The target is a DUF3019 domain-containing protein from Thalassotalea marina. The site spans its N-terminal helix, the loop that follows, and a neighbouring patch of strands.

Target sequence: MRNMKYLLCLVLFTLPALAEQQPVIESLYGVKLLDNKVAIKVKSNGCSTNDKFNLLWSAQQLIIVREKPDNCRRMPHLVWLTFELKDATFPFVLQNPIVGYEL

The starting design is an 88-residue minibinder: SPHETLIAIINLTITIILAKIVIEELEEELREVRRRGGGEGGEEEIREIEEMIRAFNTIIALTTHRLKKILRRAGLEHLIPAVEALAA

Structure prediction before any mutation:
């Protein structure tokens, strides 16, 4: 569609406003969906707890972001974190990249 | 600064609006491709359009989240429902 490239250019023109310190889409080392919960496997330096993350919903997509960095000093390792899916509409797509099973 | 905050609010709102317009255009294209039926390249084209729709919905989710954080910091929490309605 010819008009689509002009619309895409306009959206790209506004993207610099997203460049400041941002929540980061978390790269996942595993995912489990249980009843009303989602479990994700993430990298931790000792302080990657649930309060560092947030669940964002748009158009039946779930995007899990890291709001606060893990500034602890332990050796990197993987931890499972479980979150409630209070307002999930099924089916949905998890947009987070799944990057591996080991560090 | 209050001026930088206002500019950020305007830019993020415009980003959401434009992303929704792009998604509407992509959804119309998807309906047309599906109406023509499957075949030689139809299934691949459907997959590509669906990926673009997902990408722009990701932009909306991130942009909405950031806009809400800015509104809270600025004491403009009463505008959050309007942002959520816009993004829906």

Binder helix 1 lies along the target's helix, while helix 2 mainly covers the loop and strands. All structures and outcomes here are computed from predicted complexes, not measured. Each step edits the template, meaning the best design so far, and residues are the binder's unless marked as the target's.

Problem: Going by predicted binding, would I regret ordering L26F?

Solution: Not really; predicted binding is about unchanged. Leucine and phenylalanine both rest against target M4 from helix 1, so the ring apparently adds little. The template stays.

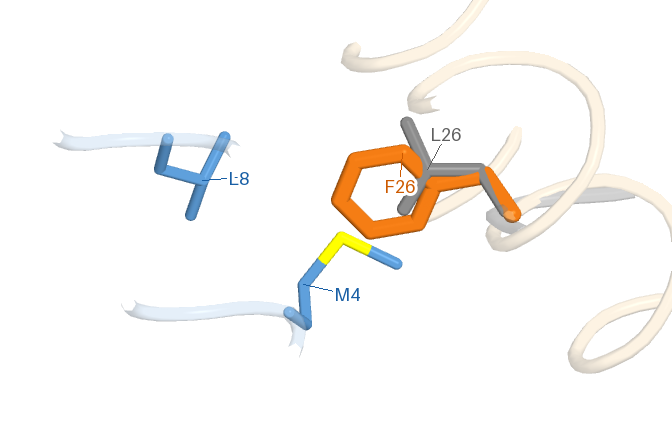
L26F near target M4 and L8, with the old side chain gray, the new one orange and target residues blue. The close-ups each come from a single predicted structure, whose polar contacts are dashed; the text counts only contacts that most of the models share.

Problem: Predict the effect of N57L+T58V on complex formation.

Solution: Complex formation is predicted to be favoured. On helix 2, L57 gives up asparagine's backbone hydrogen bond with target S58. V58 loses threonine's hydrogen bonds to target Q61 and Q95 but sits against target I63 and Q95. Nonpolar packing may suit this patch better, though neither edit can be credited alone. Both enter the template.

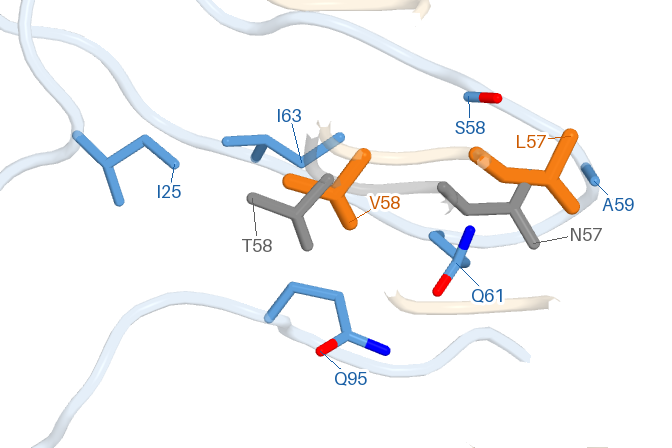
N57L+T58V beside target S58, A59, Q61, I63 and Q95.

Problem: If L12K were made, would modelled binding suffer?

Solution: No, it is predicted to improve. L12 on helix 1 has no steady partner, whereas lysine hydrogen-bonds to target Q21. A long side chain with a charged tip plausibly suits this polar stretch of loop. K12 is carried forward.

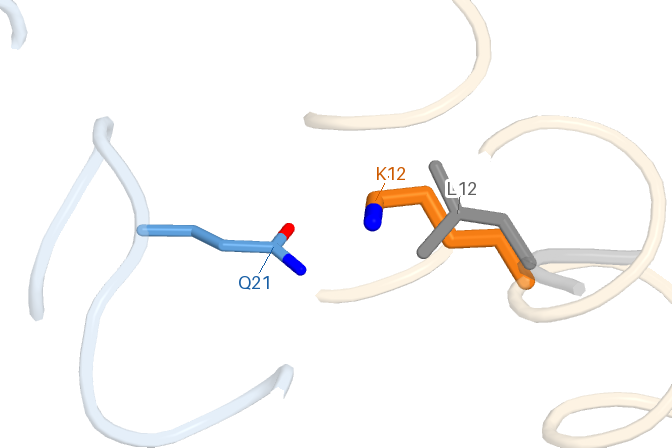
L12K beside target Q21.

Problem: Assume E40R is introduced. Is binding predicted to drop?

Solution: Yes, it is predicted to drop. Neither residue at this helix 2 position steadily touches the target, so contacts do not explain the loss. E40 stays.

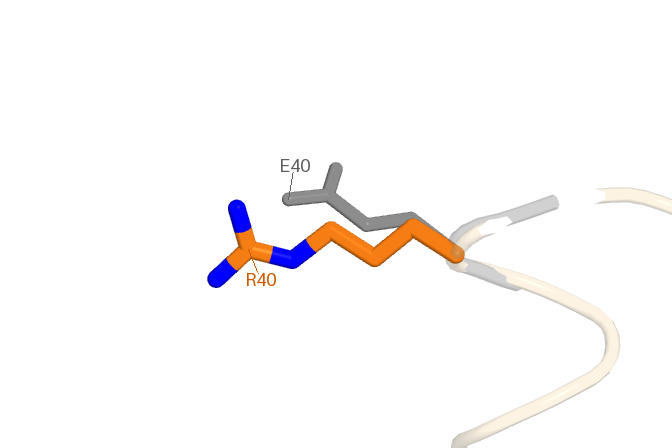
E40R, with the old binder laid onto the new pose and no target residue close enough to draw.

Problem: Is L18T+I21Y worth synthesizing for tighter predicted binding?

Solution: Probably not; computed binding looks unchanged. The binder shifts, and position 18 on helix 1 trades target L10 for target F13, while position 21 still has no steady partner. Fresh packing elsewhere, including M52 against target Y6, may offset the lost leucine. Neither edit is kept.

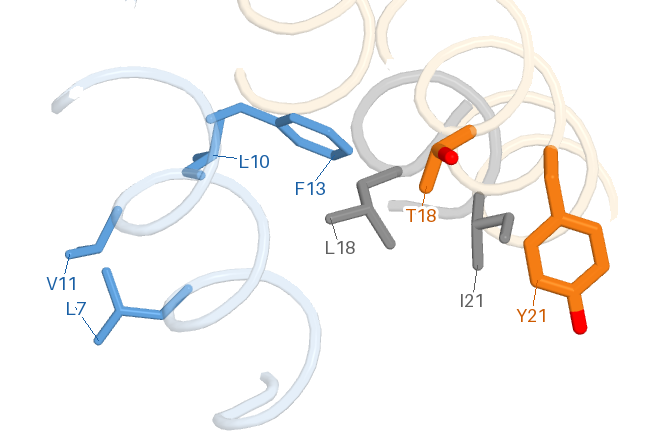
L18T+I21Y near target L7, L10, V11 and F13.

Problem: Would the predictions make me regret ordering A61E+T63Y?

Solution: Probably; predicted binding gets far worse, and no reliable complex emerges. On helix 2, A61 grazes target L56, S58 and I63, while T63 has no steady contact. A charge may be unwelcome against that largely nonpolar strand surface, but the tyrosine could also be responsible. Both are discarded.

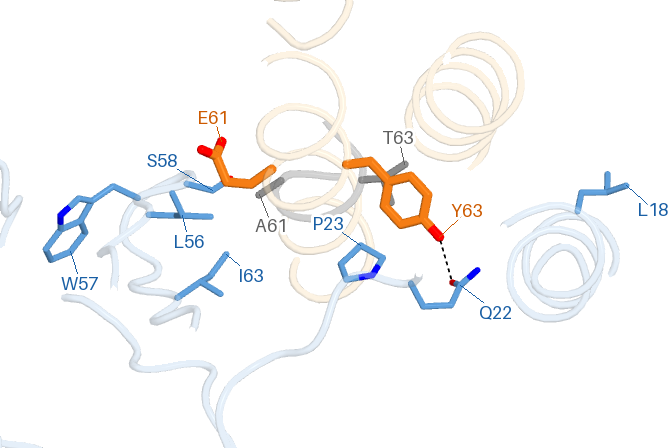
A61E+T63Y near target L18, P23, L56, S58 and I63.

Problem: Predict how R54M+L62I affects complex formation.

Solution: It is predicted to be strongly disfavoured. In the template's helix 2, R54 lies against target Q61 and makes a backbone hydrogen bond with it, while L62 presses on target I25. The variant cannot be placed with confidence. Isoleucine's branching near the backbone might spoil the fit, though this step does not separate the edits. The template stands.

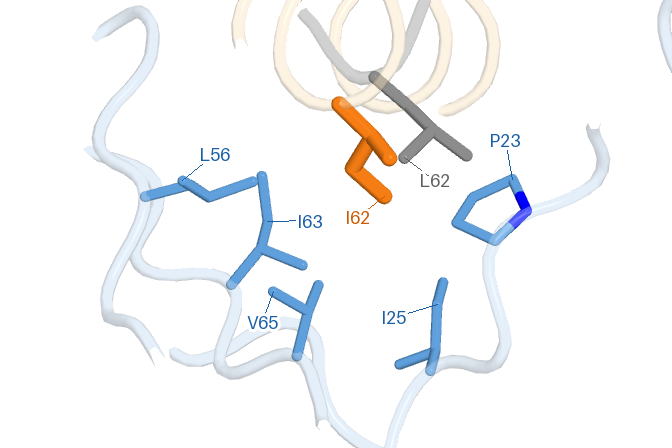
L62I among target P23, I25, L56, I63 and V65.

Problem: With E25D+R66S, would computed binding suffer?

Solution: Yes, it is expected to suffer. R66 on helix 2 hydrogen-bonds to the backbone of target Q21 and P23, whereas serine only brushes that loop, probably for lack of reach. The binder shifts, and D25 on helix 1 gains a salt bridge with target K5 without rescuing the pair. Neither is kept.

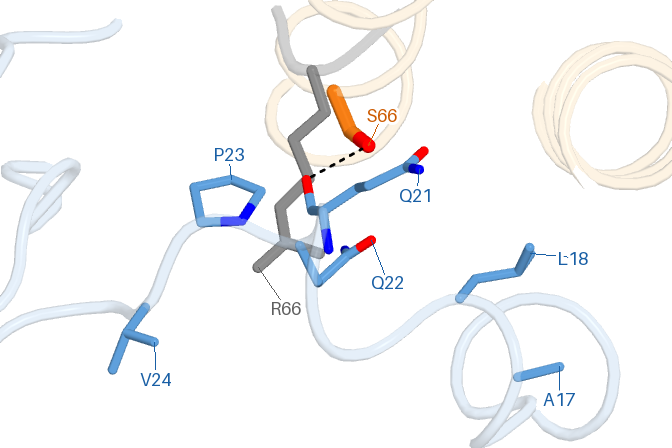
R66S beside target Q21, Q22 and P23.

Problem: Suppose L26E+R66K is introduced. Does predicted binding fall?

Solution: Yes, it is predicted to fall steeply. In a shifted pose, E26 forms a salt bridge with target R2 and a hydrogen bond to target Y6. K66 pairs with target E20 but loses arginine's hydrogen bonds to the loop backbone. The new charge pairs may be poor substitutes for that grip. The template is retained.

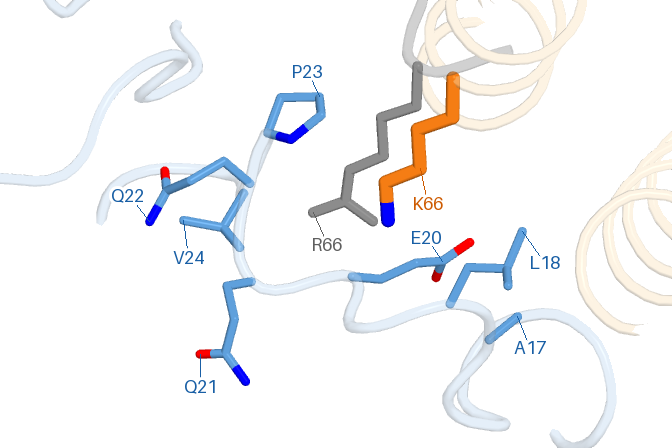
R66K beside target E20, Q21, Q22 and P23.

Problem: Is K12L+V58I worth making if I want tighter modelled binding?

Solution: No, it is predicted to bind far worse, with no dependable pose. K12L undoes an earlier gain by removing the partner of target Q21. I58 adds bulk where valine meets target I63 and Q95 and might crowd them, but its share of the loss is unknown. K12 and V58 remain.

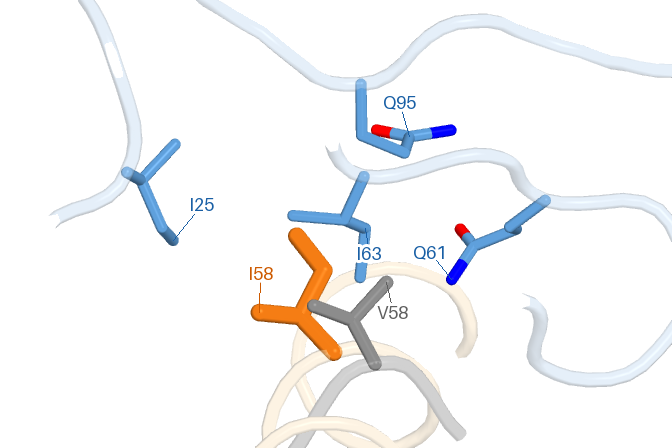
V58I among target I25, Q61, I63 and Q95.

Problem: Is E24R an order I would regret, judging by computed binding?

Solution: Not really; predicted binding holds about level. Neither side chain at this helix 1 position engages the target steadily. R54 loses its backbone hydrogen bond with target Q61, which suggests that bond is dispensable. The template keeps E24.

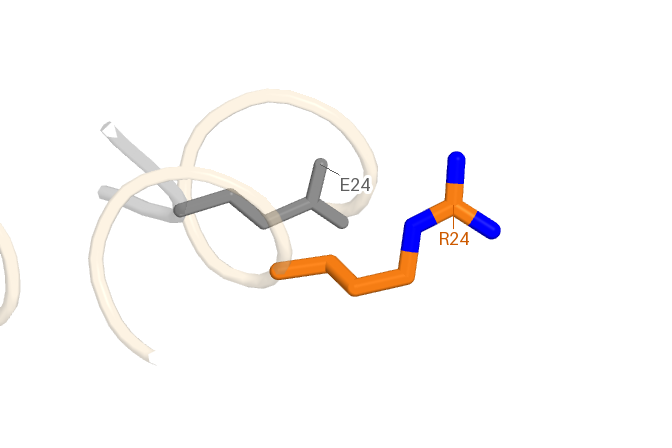
E24R, with no target residue close enough to draw.

Problem: What is R54K+A61V predicted to do to complex formation?

Solution: Complex formation is predicted to be disfavoured. V61 fills out the contact with target L56, S58 and I63, but K54 only skims target Q61. Either arginine's lost packing or valine's extra bulk could be the cost. Both edits are dropped.

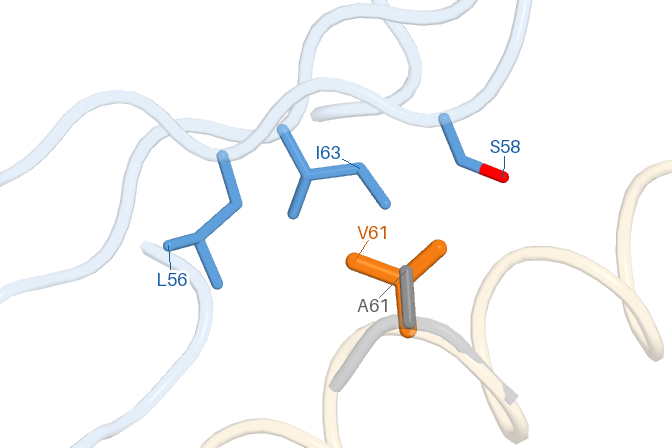
A61V facing target L56, S58 and I63.

Problem: Would predicted binding suffer if L62A were made?

Solution: Yes, it is predicted to suffer greatly. Alanine touches target P23 instead of target I25, and the binder slides: R54 and V58 move onto target I25, leaving target Q61 and Q95. Leucine's bulk seems to hold helix 2 in register, and L62 stays.

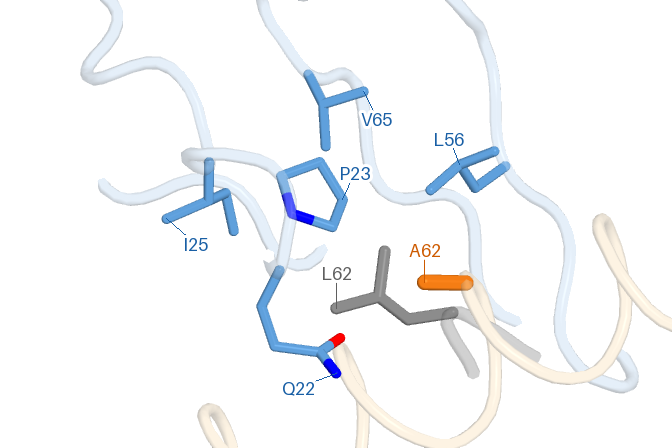
L62A among target P23, I25, L56 and V65.

Problem: Assume N11H+V22I is introduced. Is binding expected to drop?

Solution: No, it is predicted to rise. N11 and V22 only graze target A17 and L7, respectively. In the new pose, H11 hydrogen-bonds to the backbone of target L12 and nestles against target L12 and L15, while I22 meets target K5, Y6 and C9. K12 now bonds to target Q22, and E25 forms a salt bridge with target K5. Together the larger side chains appear to seat helix 1 more fully, and both join the template.

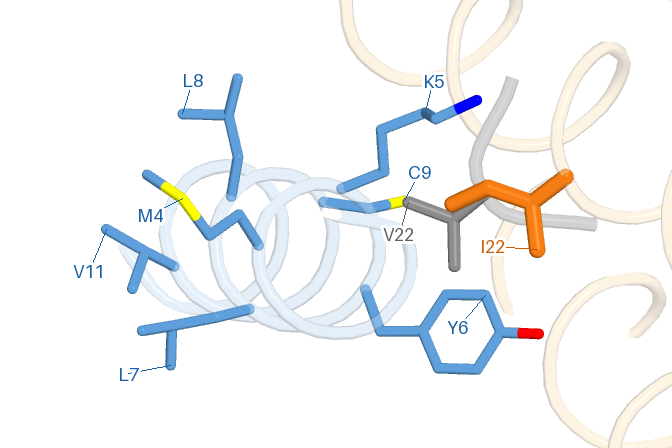
V22I beside target K5, Y6, L7 and C9.

Problem: Does L62Y merit synthesis if the goal is tighter predicted binding?

Solution: No, modelled binding is far worse. L62 now fits against both target F13 and I25, and tyrosine leaves no trustworthy pose. Its large, polar-tipped ring probably overfills a space that alanine underfills. The template is unchanged.

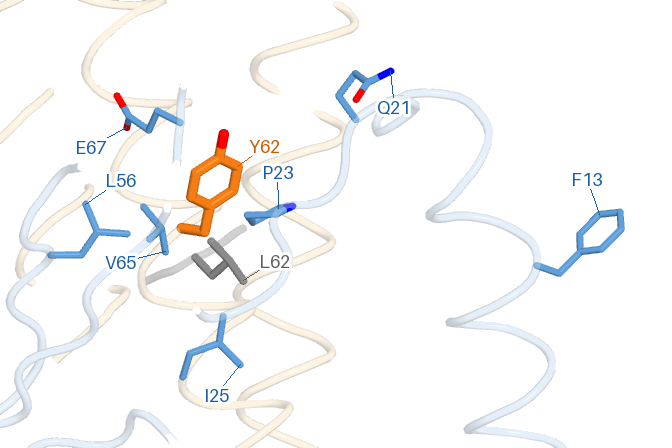
L62Y among target F13, P23, I25, L56 and V65.

Problem: On predicted binding, would I be sorry to have ordered L26I?

Solution: Probably; computed binding gets worse. Isoleucine leans on target Y6, which leucine only grazes, but the binder shifts, and H11 and K12 lose their hydrogen bonds to target L12 and Q22. The local gain seems to cost better contacts further along helix 1. L26 is retained.

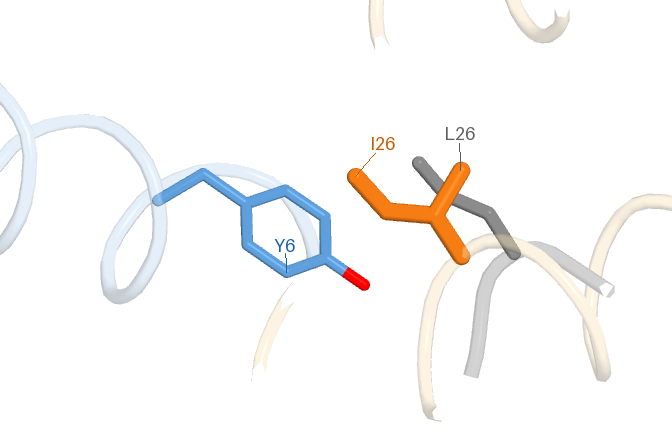
L26I beside target Y6.

Problem: Predict the outcome of L26Y+L62A for complex formation.

Solution: It is predicted to be heavily disfavoured. Y26 meets target K5, while A62 exchanges target F13 and I25 for target P23. The pose moves, and H11 and K12 again lose those hydrogen bonds. The earlier step with L62A alone suggests alanine explains much of the loss. Neither edit is adopted.

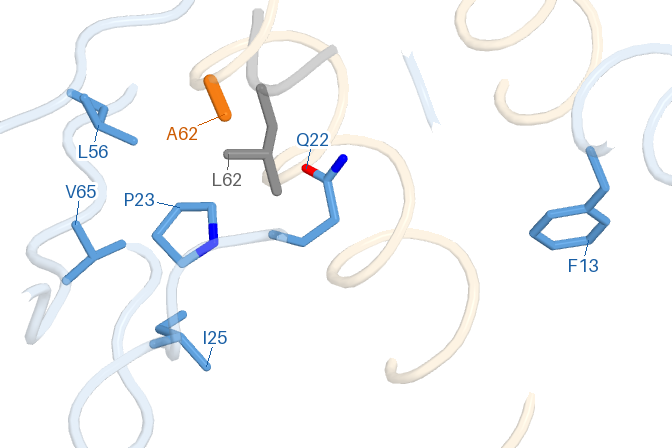
L62A near target F13, P23 and I25.

Problem: If L57I+K69Y were made, would modelled binding suffer?

Solution: Yes, a large loss is predicted. I57 settles against target A59, and Y69 on helix 2 lies along target Q21, Q22 and P23, hydrogen-bonding to the backbone of target Q21. Lysine's salt bridge with target E67 disappears, however. That may outweigh the added contacts, though neither edit is tested alone. Both are rejected.

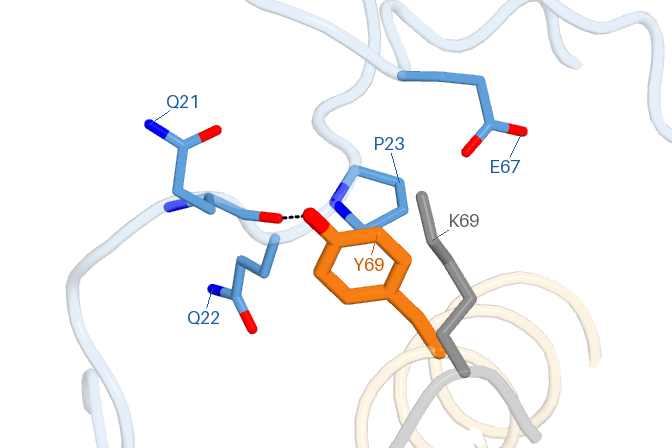
K69Y beside target Q21, Q22, P23 and E67.

The best design overall carries N11H+L12K+V22I+N57L+T58V. It is predicted to bind far better than the start, with a confidently modelled interface.

Final sequence: SPHETLIAIIHKTITIILAKIIIEELEEELREVRRRGGGEGGEEEIREIEEMIRAFLVIIALTTHRLKKILRRAGLEHLIPAVEALAA

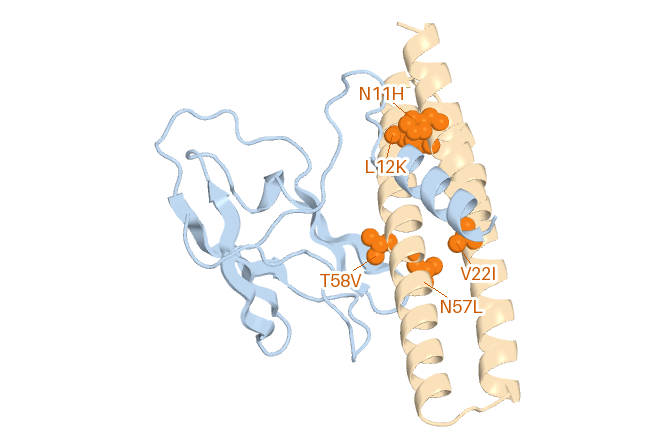
The final complex, with the target pale blue, the binder pale orange and side chains that differ from the start as orange spheres.

On helix 2, the predictions favour a snug nonpolar centre. The clearest requirement is leucine at 62, against target F13 and I25, with L57 and V58 favoured as a pair by the strands. Long polar side chains flank this centre: R54 on target Q61, R66 on the loop backbone, and H65 and K69 on target E67. Support for these comes only from paired edits or, for H65, from contacts alone.

On helix 1, the predictions favour lysine at 12 to reach the loop's glutamines, and hydrogen-bonding H11 together with nonpolar I22 along the target's helix, where acidic E25 and E29 meet target K5 and R2. They argue against alanine or tyrosine at 62, isoleucine at 26 and arginine at 40, and more tentatively against enlarging A61 or replacing R66 or K69. A new contact seems worth little here if it displaces those that already hold the binder in place.